User: The target is acylphosphatase from Pseudomonadota: MRRAVHVVITGRVQGVGFRAFVEREAEALRLEGWVRNRRDGTVEAVFAGDEGEIQHILMELNAGPPAAAVTDVRTGPYEGPIPPGFSSLPTA

The starting antibody Fv, with heavy (HC) and light (LC) chains each numbered sequentially, is: VH: QVQLVQSGAEVKKPGASVKVSCKAFGYTFTGYFMHWVRQAPGQGLEWVGWINAKTGLTKYAQKFQGRVTMTRDTSISTAYMELSRLRSDDTAVYYCARLNRRRRRLTLDVWGQGTMVTVSS VL: DIQMTQSPSSVSASVGDRVTIACRASQDISSKLNWYQQRPGKAPQLLIYAADKLQSGVPSRFSGSGSGTDFTLTINSLQPEDFATYYCQQSRDFSWTFGGGTKLEIK

This is the structural model for those sequences.
Amino acid sequence: MRRAVHVVITGRVQGVGFRAFVEREAEALRLEGWVRNRRDGTVEAVFAGDEGEIQHILMELNAGPPAAAVTDVRTGPYEGPIPPGFSSLPTA
Amino acid sequence: QVQLVQSGAEVKKPGASVKVSCKAFGYTFTGYFMHWVRQAPGQGLEWVGWINAKTGLTKYAQKFQGRVTMTRDTSISTAYMELSRLRSDDTAVYYCARLNRRRRRLTLDVWGQGTMVTVSS
Amino acid sequence: DIQMTQSPSSVSASVGDRVTIACRASQDISSKLNWYQQRPGKAPQLLIYAADKLQSGVPSRFSGSGSGTDFTLTINSLQPEDFATYYCQQSRDFSWTFGGGTKLEIK
Repeated sequence: MRRAVHVVITGRVQGVGFRAFVEREAEALRLEGWVRNRRDGTVEAVFAGDEGEIQHILMELNAGPPAAAVTDVRTGPYEGPIPPGFSSLPTA
Repeated sequence: QVQLVQSGAEVKKPGASVKVSCKAFGYTFTGYFMHWVRQAPGQGLEWVGWINAKTGLTKYAQKFQGRVTMTRDTSISTAYMELSRLRSDDTAVYYCARLNRRRRRLTLDVWGQGTMVTVSS
Repeated sequence: DIQMTQSPSSVSASVGDRVTIACRASQDISSKLNWYQQRPGKAPQLLIYAADKLQSGVPSRFSGSGSGTDFTLTINSLQPEDFATYYCQQSRDFSWTFGGGTKLEIK
């Protein structure tokens, strides 16, 4: 039921309000984890919580905020730390 | 008023392809995903896939993977579904339907009138 | 995939009757269930979303209930325009599966 997923989002996804969008959606869905920009131009996120809410945010990521143009959403397993809450991390 | 208007009925032979169009009116086409759902005569509804009208990103039901292609032309607010290597069991009414994501609901709130595709020898 | 099972497959009823239609999911879908009405020869129309919330413009004689795996659509005081086929549909994941439908026929 509860799990964690690592996500990489590709497209025109930086400088378009994407991290704020992700924070807002994750908080509304009661997901924990984080989001950050990557220096390669992607957005990276981790979501932990209920499987149904993870599926919901993955659909929202495929849409993105209005200024974004998402071309790929790639998921994988995540084994790292998950602090409580949902936060935006520094660019890496 | 929001509506979806689909292309007319098609009759095809096995092995052919069909391309169905769905033109959107009364809303911002690129703000929504478009779904395709089919219904064989006397049967239930079957999801075929979706396309993000803004970017062209698609997802198809596994049953149709490799035979279906969904595209769109944002300049005329039109989505397309093409199904290849047609078989007699592809005979169905094909619907387009708009995905509503407002308030985090996921609903098909507006449907086209349907396009009958008949596959017969 | 999440399997959606509807029962009964058909029901005969008279105007004024109360009709109940069931939908069962093969796994927990929380309240992520929609109901659609399809009148003969017409496209489906959204009736209920999130298991129990009426779509705008839908008469209050329609109601939905349930969560988890077991869901019910109820029509109170059946009207002539309610004779249609009803489909449930899960929205928990992106595979988007429909129930097999329940045909409501006039007696």

Advisor: Every structure and binding outcome here is a prediction from modeled complexes, not a measurement.

User: Would tyrosine in place of HC Phe33 be a gain or a loss for binding?

Advisor: A large predicted loss. In CDR-H1, the phenylalanine rests against Met59, Asn62 and Ala63 on a target helix. Tyrosine adds only a hydroxyl, but the variant has no reliable pose to explain the drop. The starting design stays.

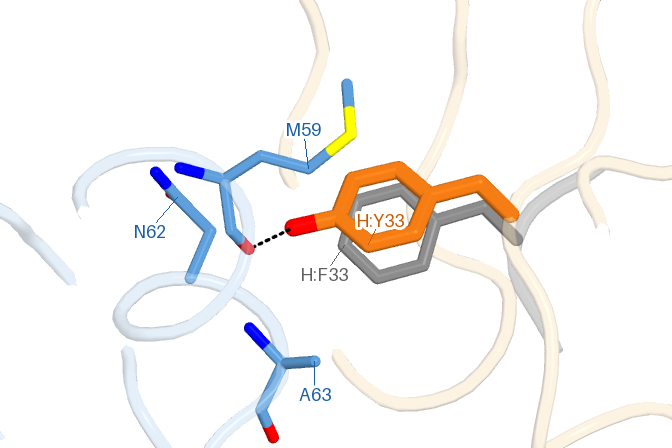
Tyrosine in place of HC Phe33, with the old side chain gray, the new one orange, and target Met59, Asn62 and Ala63 blue. The close-ups each come from a single predicted structure, whose polar contacts are dashed; a bond that most other predictions lack is treated as absent in the text.

User: With methionine in place of HC Lys54, is binding stronger or weaker?

Advisor: Weaker, as modeled. This CDR-H2 lysine hydrogen-bonds to the target backbone at Pro66 and Ala68. Methionine's side chain cannot donate such bonds, a plausible cause, although its pose is uncertain. Lysine stays.

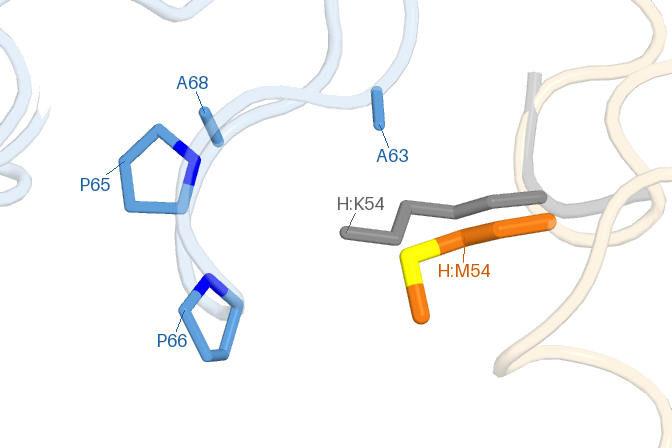
Methionine in place of HC Lys54, with target Ala63, Pro65, Pro66 and Ala68.

User: Is tyrosine in place of LC Phe94 worse for binding than the best design so far?

Advisor: No, the predictions are comparable. The CDR-L3 phenylalanine touches target Gln55 and Met59. Tyrosine lies against target Leu58 and Met59, hydrogen-bonding to their backbones and to Asn62. Those bonds may only repay the cost of taking the hydroxyl out of water, and the substitution is not kept.

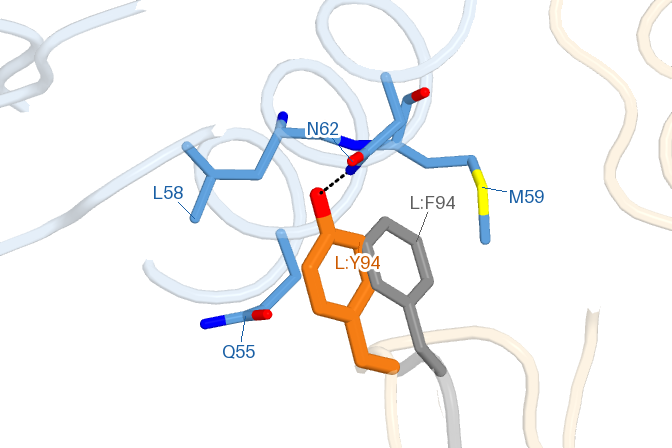
Tyrosine in place of LC Phe94, with target Gln55, Leu58, Met59 and Asn62.

User: Do valine in place of HC Phe33 and histidine in place of HC Arg101 damage the interface?

Advisor: Yes, predicted binding suffers badly, and both are dropped. The pair removes the ring against the target helix and the CDR-H3 arginine that forms a salt bridge with target Glu60. No dependable pose emerges, and the two effects cannot be separated.

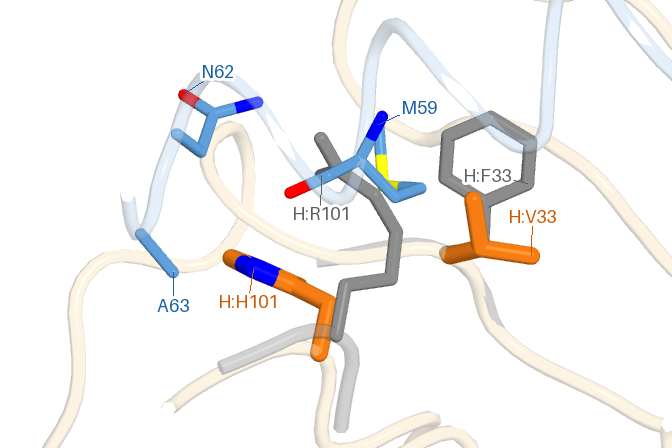
Valine and histidine in place of HC Phe33 and Arg101, with target Met59, Asn62 and Ala63 and the old binder overlaid on the new pose.

User: Would arginine in place of HC Asn52, with lysine in place of HC Arg101, be a gain or a loss?

Advisor: A large computed loss, so neither is kept. Asn52 in CDR-H2 bonds to the backbone of target Asn62. Arginine may crowd that spot, while lysine keeps the charge facing target Glu60 but shortens the reach. Without a trustworthy pose, both explanations are tentative.

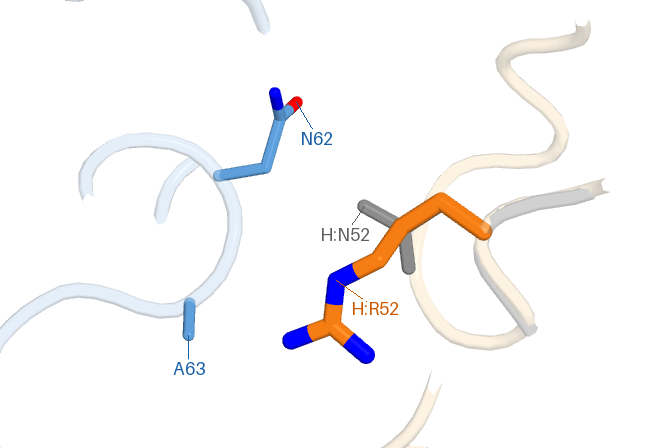
Arginine in place of HC Asn52, with target Asn62 and Ala63 and the old binder overlaid on the new pose.

User: Stronger or weaker with asparagine in place of HC Thr55 and tyrosine in place of LC Arg92?

Advisor: Much stronger, by prediction. In CDR-H2, asparagine gives up threonine's packing against target Ala69 and Val70, but keeps the backbone bond to Val70 and adds one to Asn62. HC Asn52 also gains a bond to that target asparagine's side chain. In CDR-L3, tyrosine retains contact with target Glu51 and Gly52 while bonding to Asp50 and the Gly52 backbone. Either substitution could drive the gain, and both enter the best design so far.

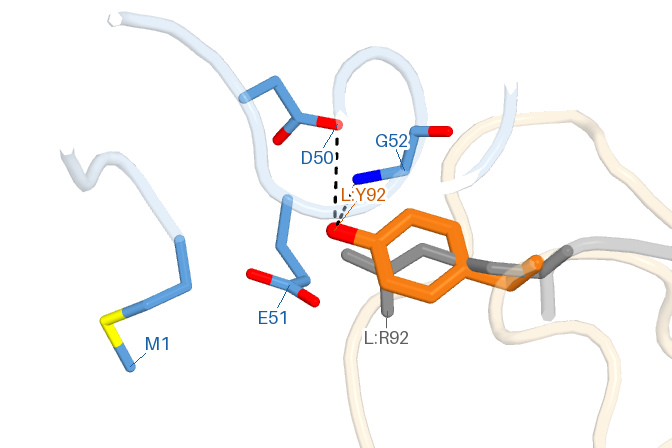
Tyrosine in place of LC Arg92, with target Met1, Asp50, Glu51 and Gly52.

User: Is binding worse with leucine in place of HC Arg101 and arginine in place of LC Tyr92?

Advisor: Yes, it is modeled as worse. Leucine touches target Met59 and Glu60 but forfeits the salt bridge. The LC arginine pairs with target Asp50, yet loses the Glu51 contact and the Gly52 backbone bond. The new charge pair apparently cannot cover the combined losses, so neither is kept.

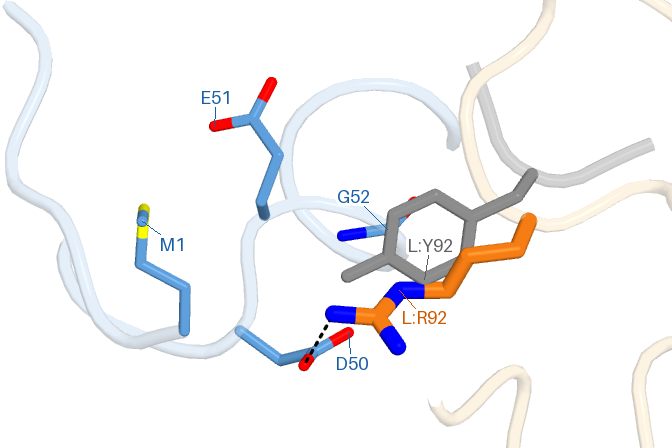
Arginine in place of LC Tyr92, with target Met1, Asp50, Glu51 and Gly52.

User: Does tyrosine in place of HC Arg101 damage the interface?

Advisor: Yes, binding is expected to suffer. Tyrosine lies against target Met59, Glu60 and Ala63, but the salt bridge disappears, and HC Arg104 loses contact with target Ala28. This single substitution suggests that charge pairing matters more here than extra packing. Arginine stays.

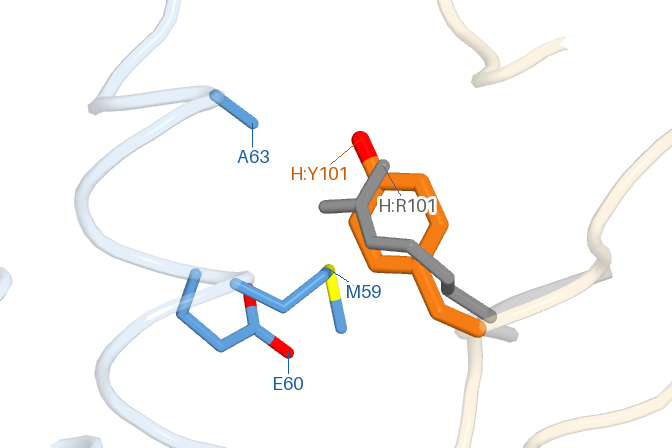
Tyrosine in place of HC Arg101, with target Met59, Glu60 and Ala63.

User: Would tyrosine in place of HC Phe33, with arginine in place of HC Thr107, be a gain or a loss?

Advisor: A predicted gain, and both carry forward. Tyrosine still packs against target Met59 and Asn62, adding bonds to the former's backbone and the latter's side chain. Neither residue at position 107 in CDR-H3 makes lasting target contact, though HC Arg104 now reaches target Leu29. Tyrosine alone fares badly in the first step, so its effect may depend on HC Arg107 or the substitutions already kept.

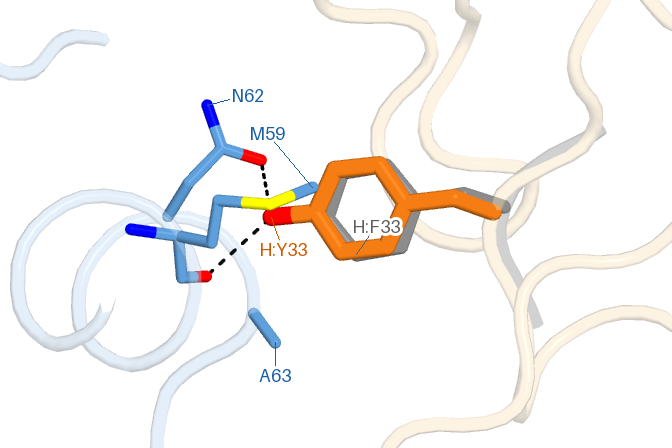
Tyrosine in place of HC Phe33, with target Met59, Asn62 and Ala63.

User: Stronger or weaker with tryptophan in place of HC Tyr33 and isoleucine in place of HC Asn52?

Advisor: Weaker in the prediction, so both are dropped. Tryptophan touches only target Met59, and isoleucine rests against target Asn62 and Ala63. Both positions lose their hydrogen bonds, and HC Lys54 and Asn55 each lose one too. Hydrophobic bulk seems a poor replacement for this polar network.

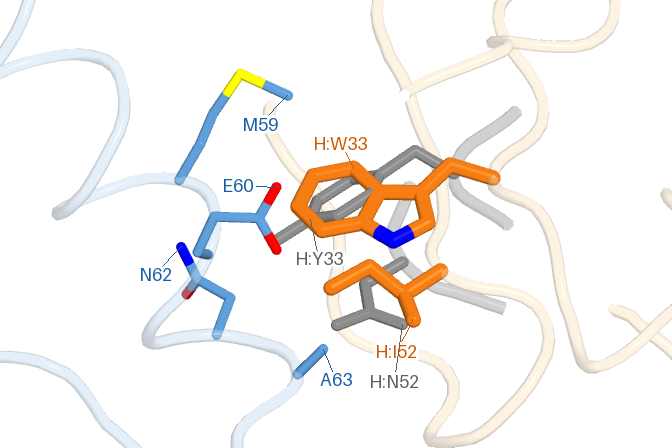
Tryptophan and isoleucine in place of HC Tyr33 and Asn52, with target Met59, Glu60, Asn62 and Ala63.

User: Is histidine in place of LC Asp93 worse for binding than the best design so far?

Advisor: No, it is predicted to be better, and it is kept. The CDR-L3 aspartate only grazes target Gln55, whereas histidine packs against Gln55 and Glu51 and bonds to Glu51. Removing a negative charge beside this acidic patch may also help. LC Phe94 loses its Gln55 contact, but HC Tyr33 and LC Tyr92 gain backbone bonds to target Ala63 and Met1, respectively.

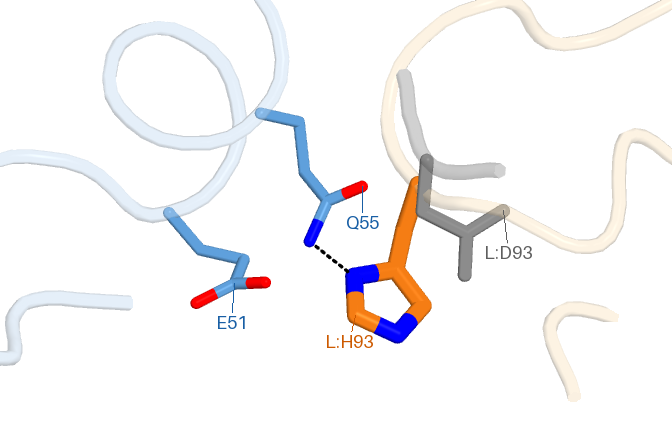
Histidine in place of LC Asp93, with target Glu51 and Gln55.

User: Do serine in place of HC Trp50 and leucine in place of HC Asn55 damage the interface?

Advisor: Yes, modeled binding suffers greatly. The CDR-H2 tryptophan covers target Met59 and Asn62, while serine makes no lasting contact. Leucine touches target Ala69 and Val70 but loses asparagine's backbone bonds, and HC Tyr33 lets go of target Asn62. Lost packing and lost bonds may both contribute, and neither substitution stays.

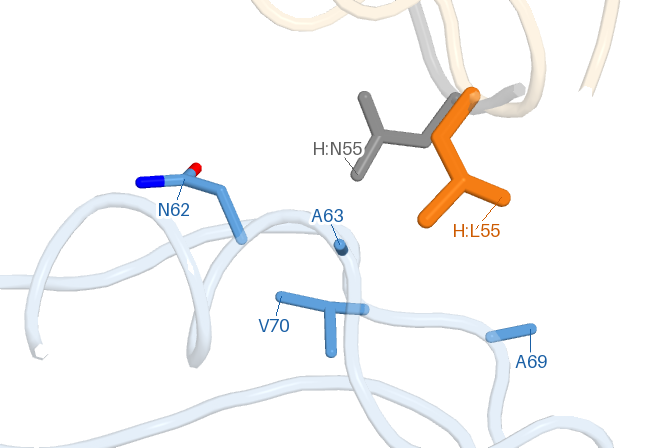
Leucine in place of HC Asn55, with target Asn62, Ala63, Ala69 and Val70.

User: Would serine in place of HC Tyr33, with alanine in place of HC Trp50, be a gain or a loss?

Advisor: A large predicted loss. Both rings press against target Met59 and Asn62, whereas neither small replacement holds a contact, and the binder shifts. Together the rings appear to seat it on the helix, and they stay.

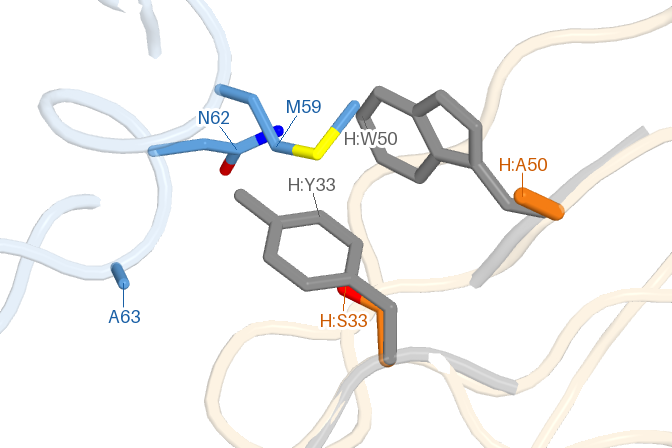
Serine and alanine in place of HC Tyr33 and Trp50, with target Met59, Asn62 and Ala63.

User: Stronger or weaker with methionine in place of HC Tyr33 and asparagine in place of HC Arg101?

Advisor: Far weaker, as computed. Methionine preserves packing against target Met59 and Asn62 without tyrosine's hydrogen bonds. Asparagine turns the salt bridge to target Glu60 into a plain hydrogen bond. Merely touching these residues seems insufficient, and the pair is dropped.

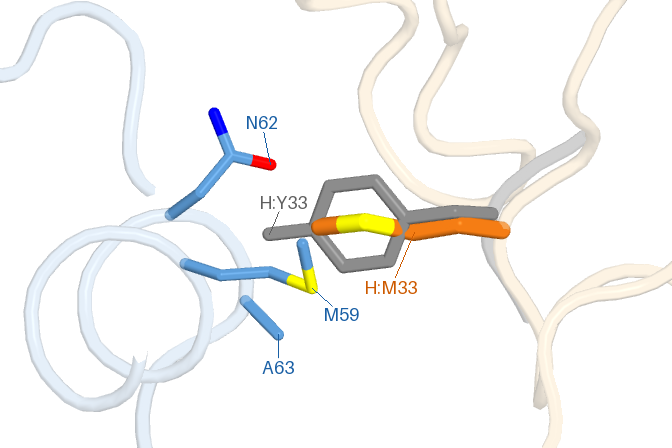
Methionine in place of HC Tyr33, with target Met59, Asn62 and Ala63.

User: Is binding worse with aspartate in place of HC Leu57 and tyrosine in place of HC Arg104?

Advisor: Yes, far worse by prediction. In CDR-H2, aspartate bonds to target Asn62 but loses leucine's packing against Val70 and Thr71. In CDR-H3, tyrosine keeps contact with target Ala28, Leu29 and His56, but trades the Glu25 salt bridge for a hydrogen bond. HC Tyr33 and Trp50 also stop packing against target Asn62. Either substitution could be responsible, and neither is kept.

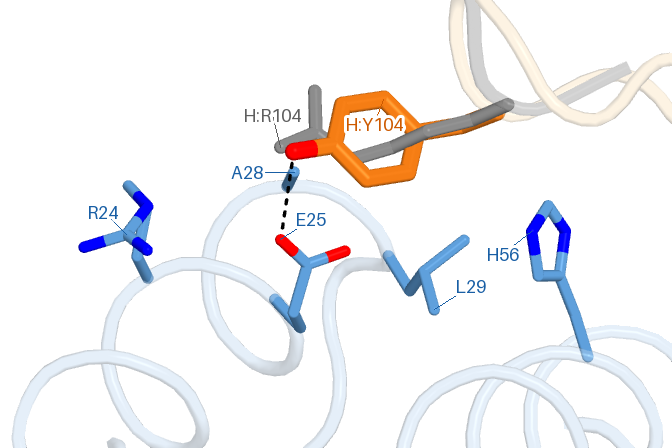
Tyrosine in place of HC Arg104, with target Arg24, Glu25, Ala28, Leu29 and His56.

User: Does glutamate in place of HC Leu99 damage the interface?

Advisor: Yes, binding is expected to suffer severely. This CDR-H3 leucine sits against target Met59. Burying a charge at that nonpolar contact would probably be costly, although the variant's pose is too uncertain to confirm it. Leucine stays.

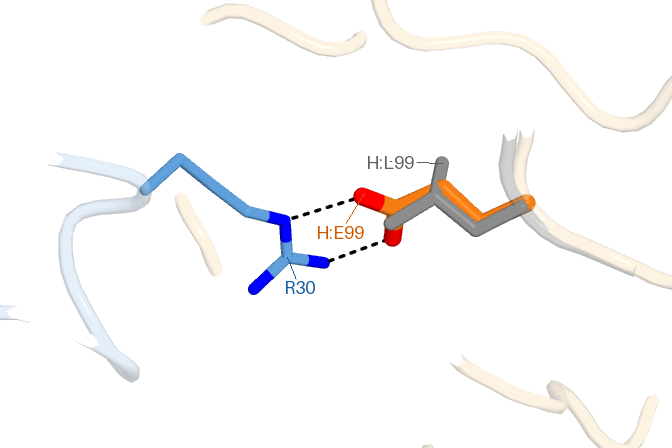
Glutamate in place of HC Leu99, with target Arg30 and the old binder overlaid on the new pose.

User: Would histidine in place of both HC Arg101 and LC Tyr92 be a gain or a loss?

Advisor: A large modeled loss, so neither is kept. The HC histidine offers target Glu60 a hydrogen bond instead of a salt bridge. The LC histidine touches only target Gly52, losing tyrosine's bonds to Met1, Asp50 and Gly52. Being shorter and mostly neutral, histidine may suit neither role, though this step cannot separate them.

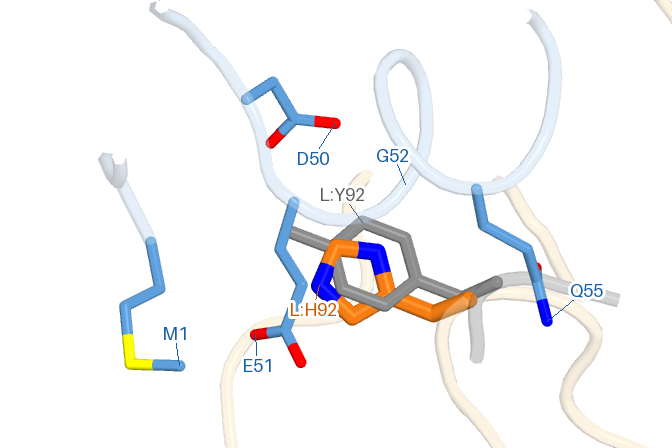
Histidine in place of LC Tyr92, with target Met1, Asp50, Glu51, Gly52 and Gln55.

User: Which design is best overall?

Advisor: The one carrying HC Tyr33, Asn55 and Arg107 with LC Tyr92 and His93. Its interface is confidently modeled, and its predicted binding is far better than the starting design's.

Its sequence is: VH: QVQLVQSGAEVKKPGASVKVSCKAFGYTFTGYYMHWVRQAPGQGLEWVGWINAKNGLTKYAQKFQGRVTMTRDTSISTAYMELSRLRSDDTAVYYCARLNRRRRRLRLDVWGQGTMVTVSS VL: DIQMTQSPSSVSASVGDRVTIACRASQDISSKLNWYQQRPGKAPQLLIYAADKLQSGVPSRFSGSGSGTDFTLTINSLQPEDFATYYCQQSYHFSWTFGGGTKLEIK

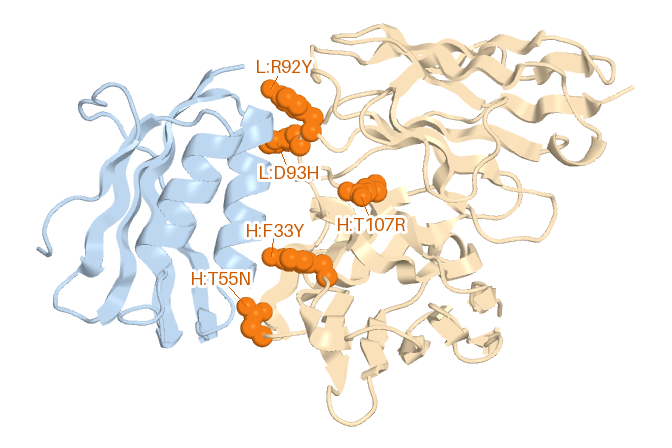
The whole final complex, with the target pale blue, the binder pale orange and side chains that differ from the start as orange spheres.

User: What does this target want from a binder?

Advisor: The predictions favor aromatic and nonpolar side chains around target Met59: HC Tyr33, Trp50 and Leu99, plus LC Phe94, where tyrosine does about as well. Tyrosine at HC 33 is favored only alongside other substitutions. Next to this core, they favor compact hydrogen-bonding asparagines at HC 52 and 55 for target Asn62 and Val70, a donor such as HC Lys54 for the target's loop backbone, and HC Leu57 against the adjoining strand.

The target's acidic residues are best met by positive charges or hydrogen-bonding rings. HC Arg101, HC Arg104 and LC Lys32 pair with target Glu60, Glu25 and Glu53, respectively, while LC Tyr92 and His93 engage target Asp50 and Glu51.

The predictions disfavor shrinking the central rings, placing a negative charge beside target Met59, and trading salt bridges or hydrogen bonds for packing alone, though much of that evidence comes from paired substitutions.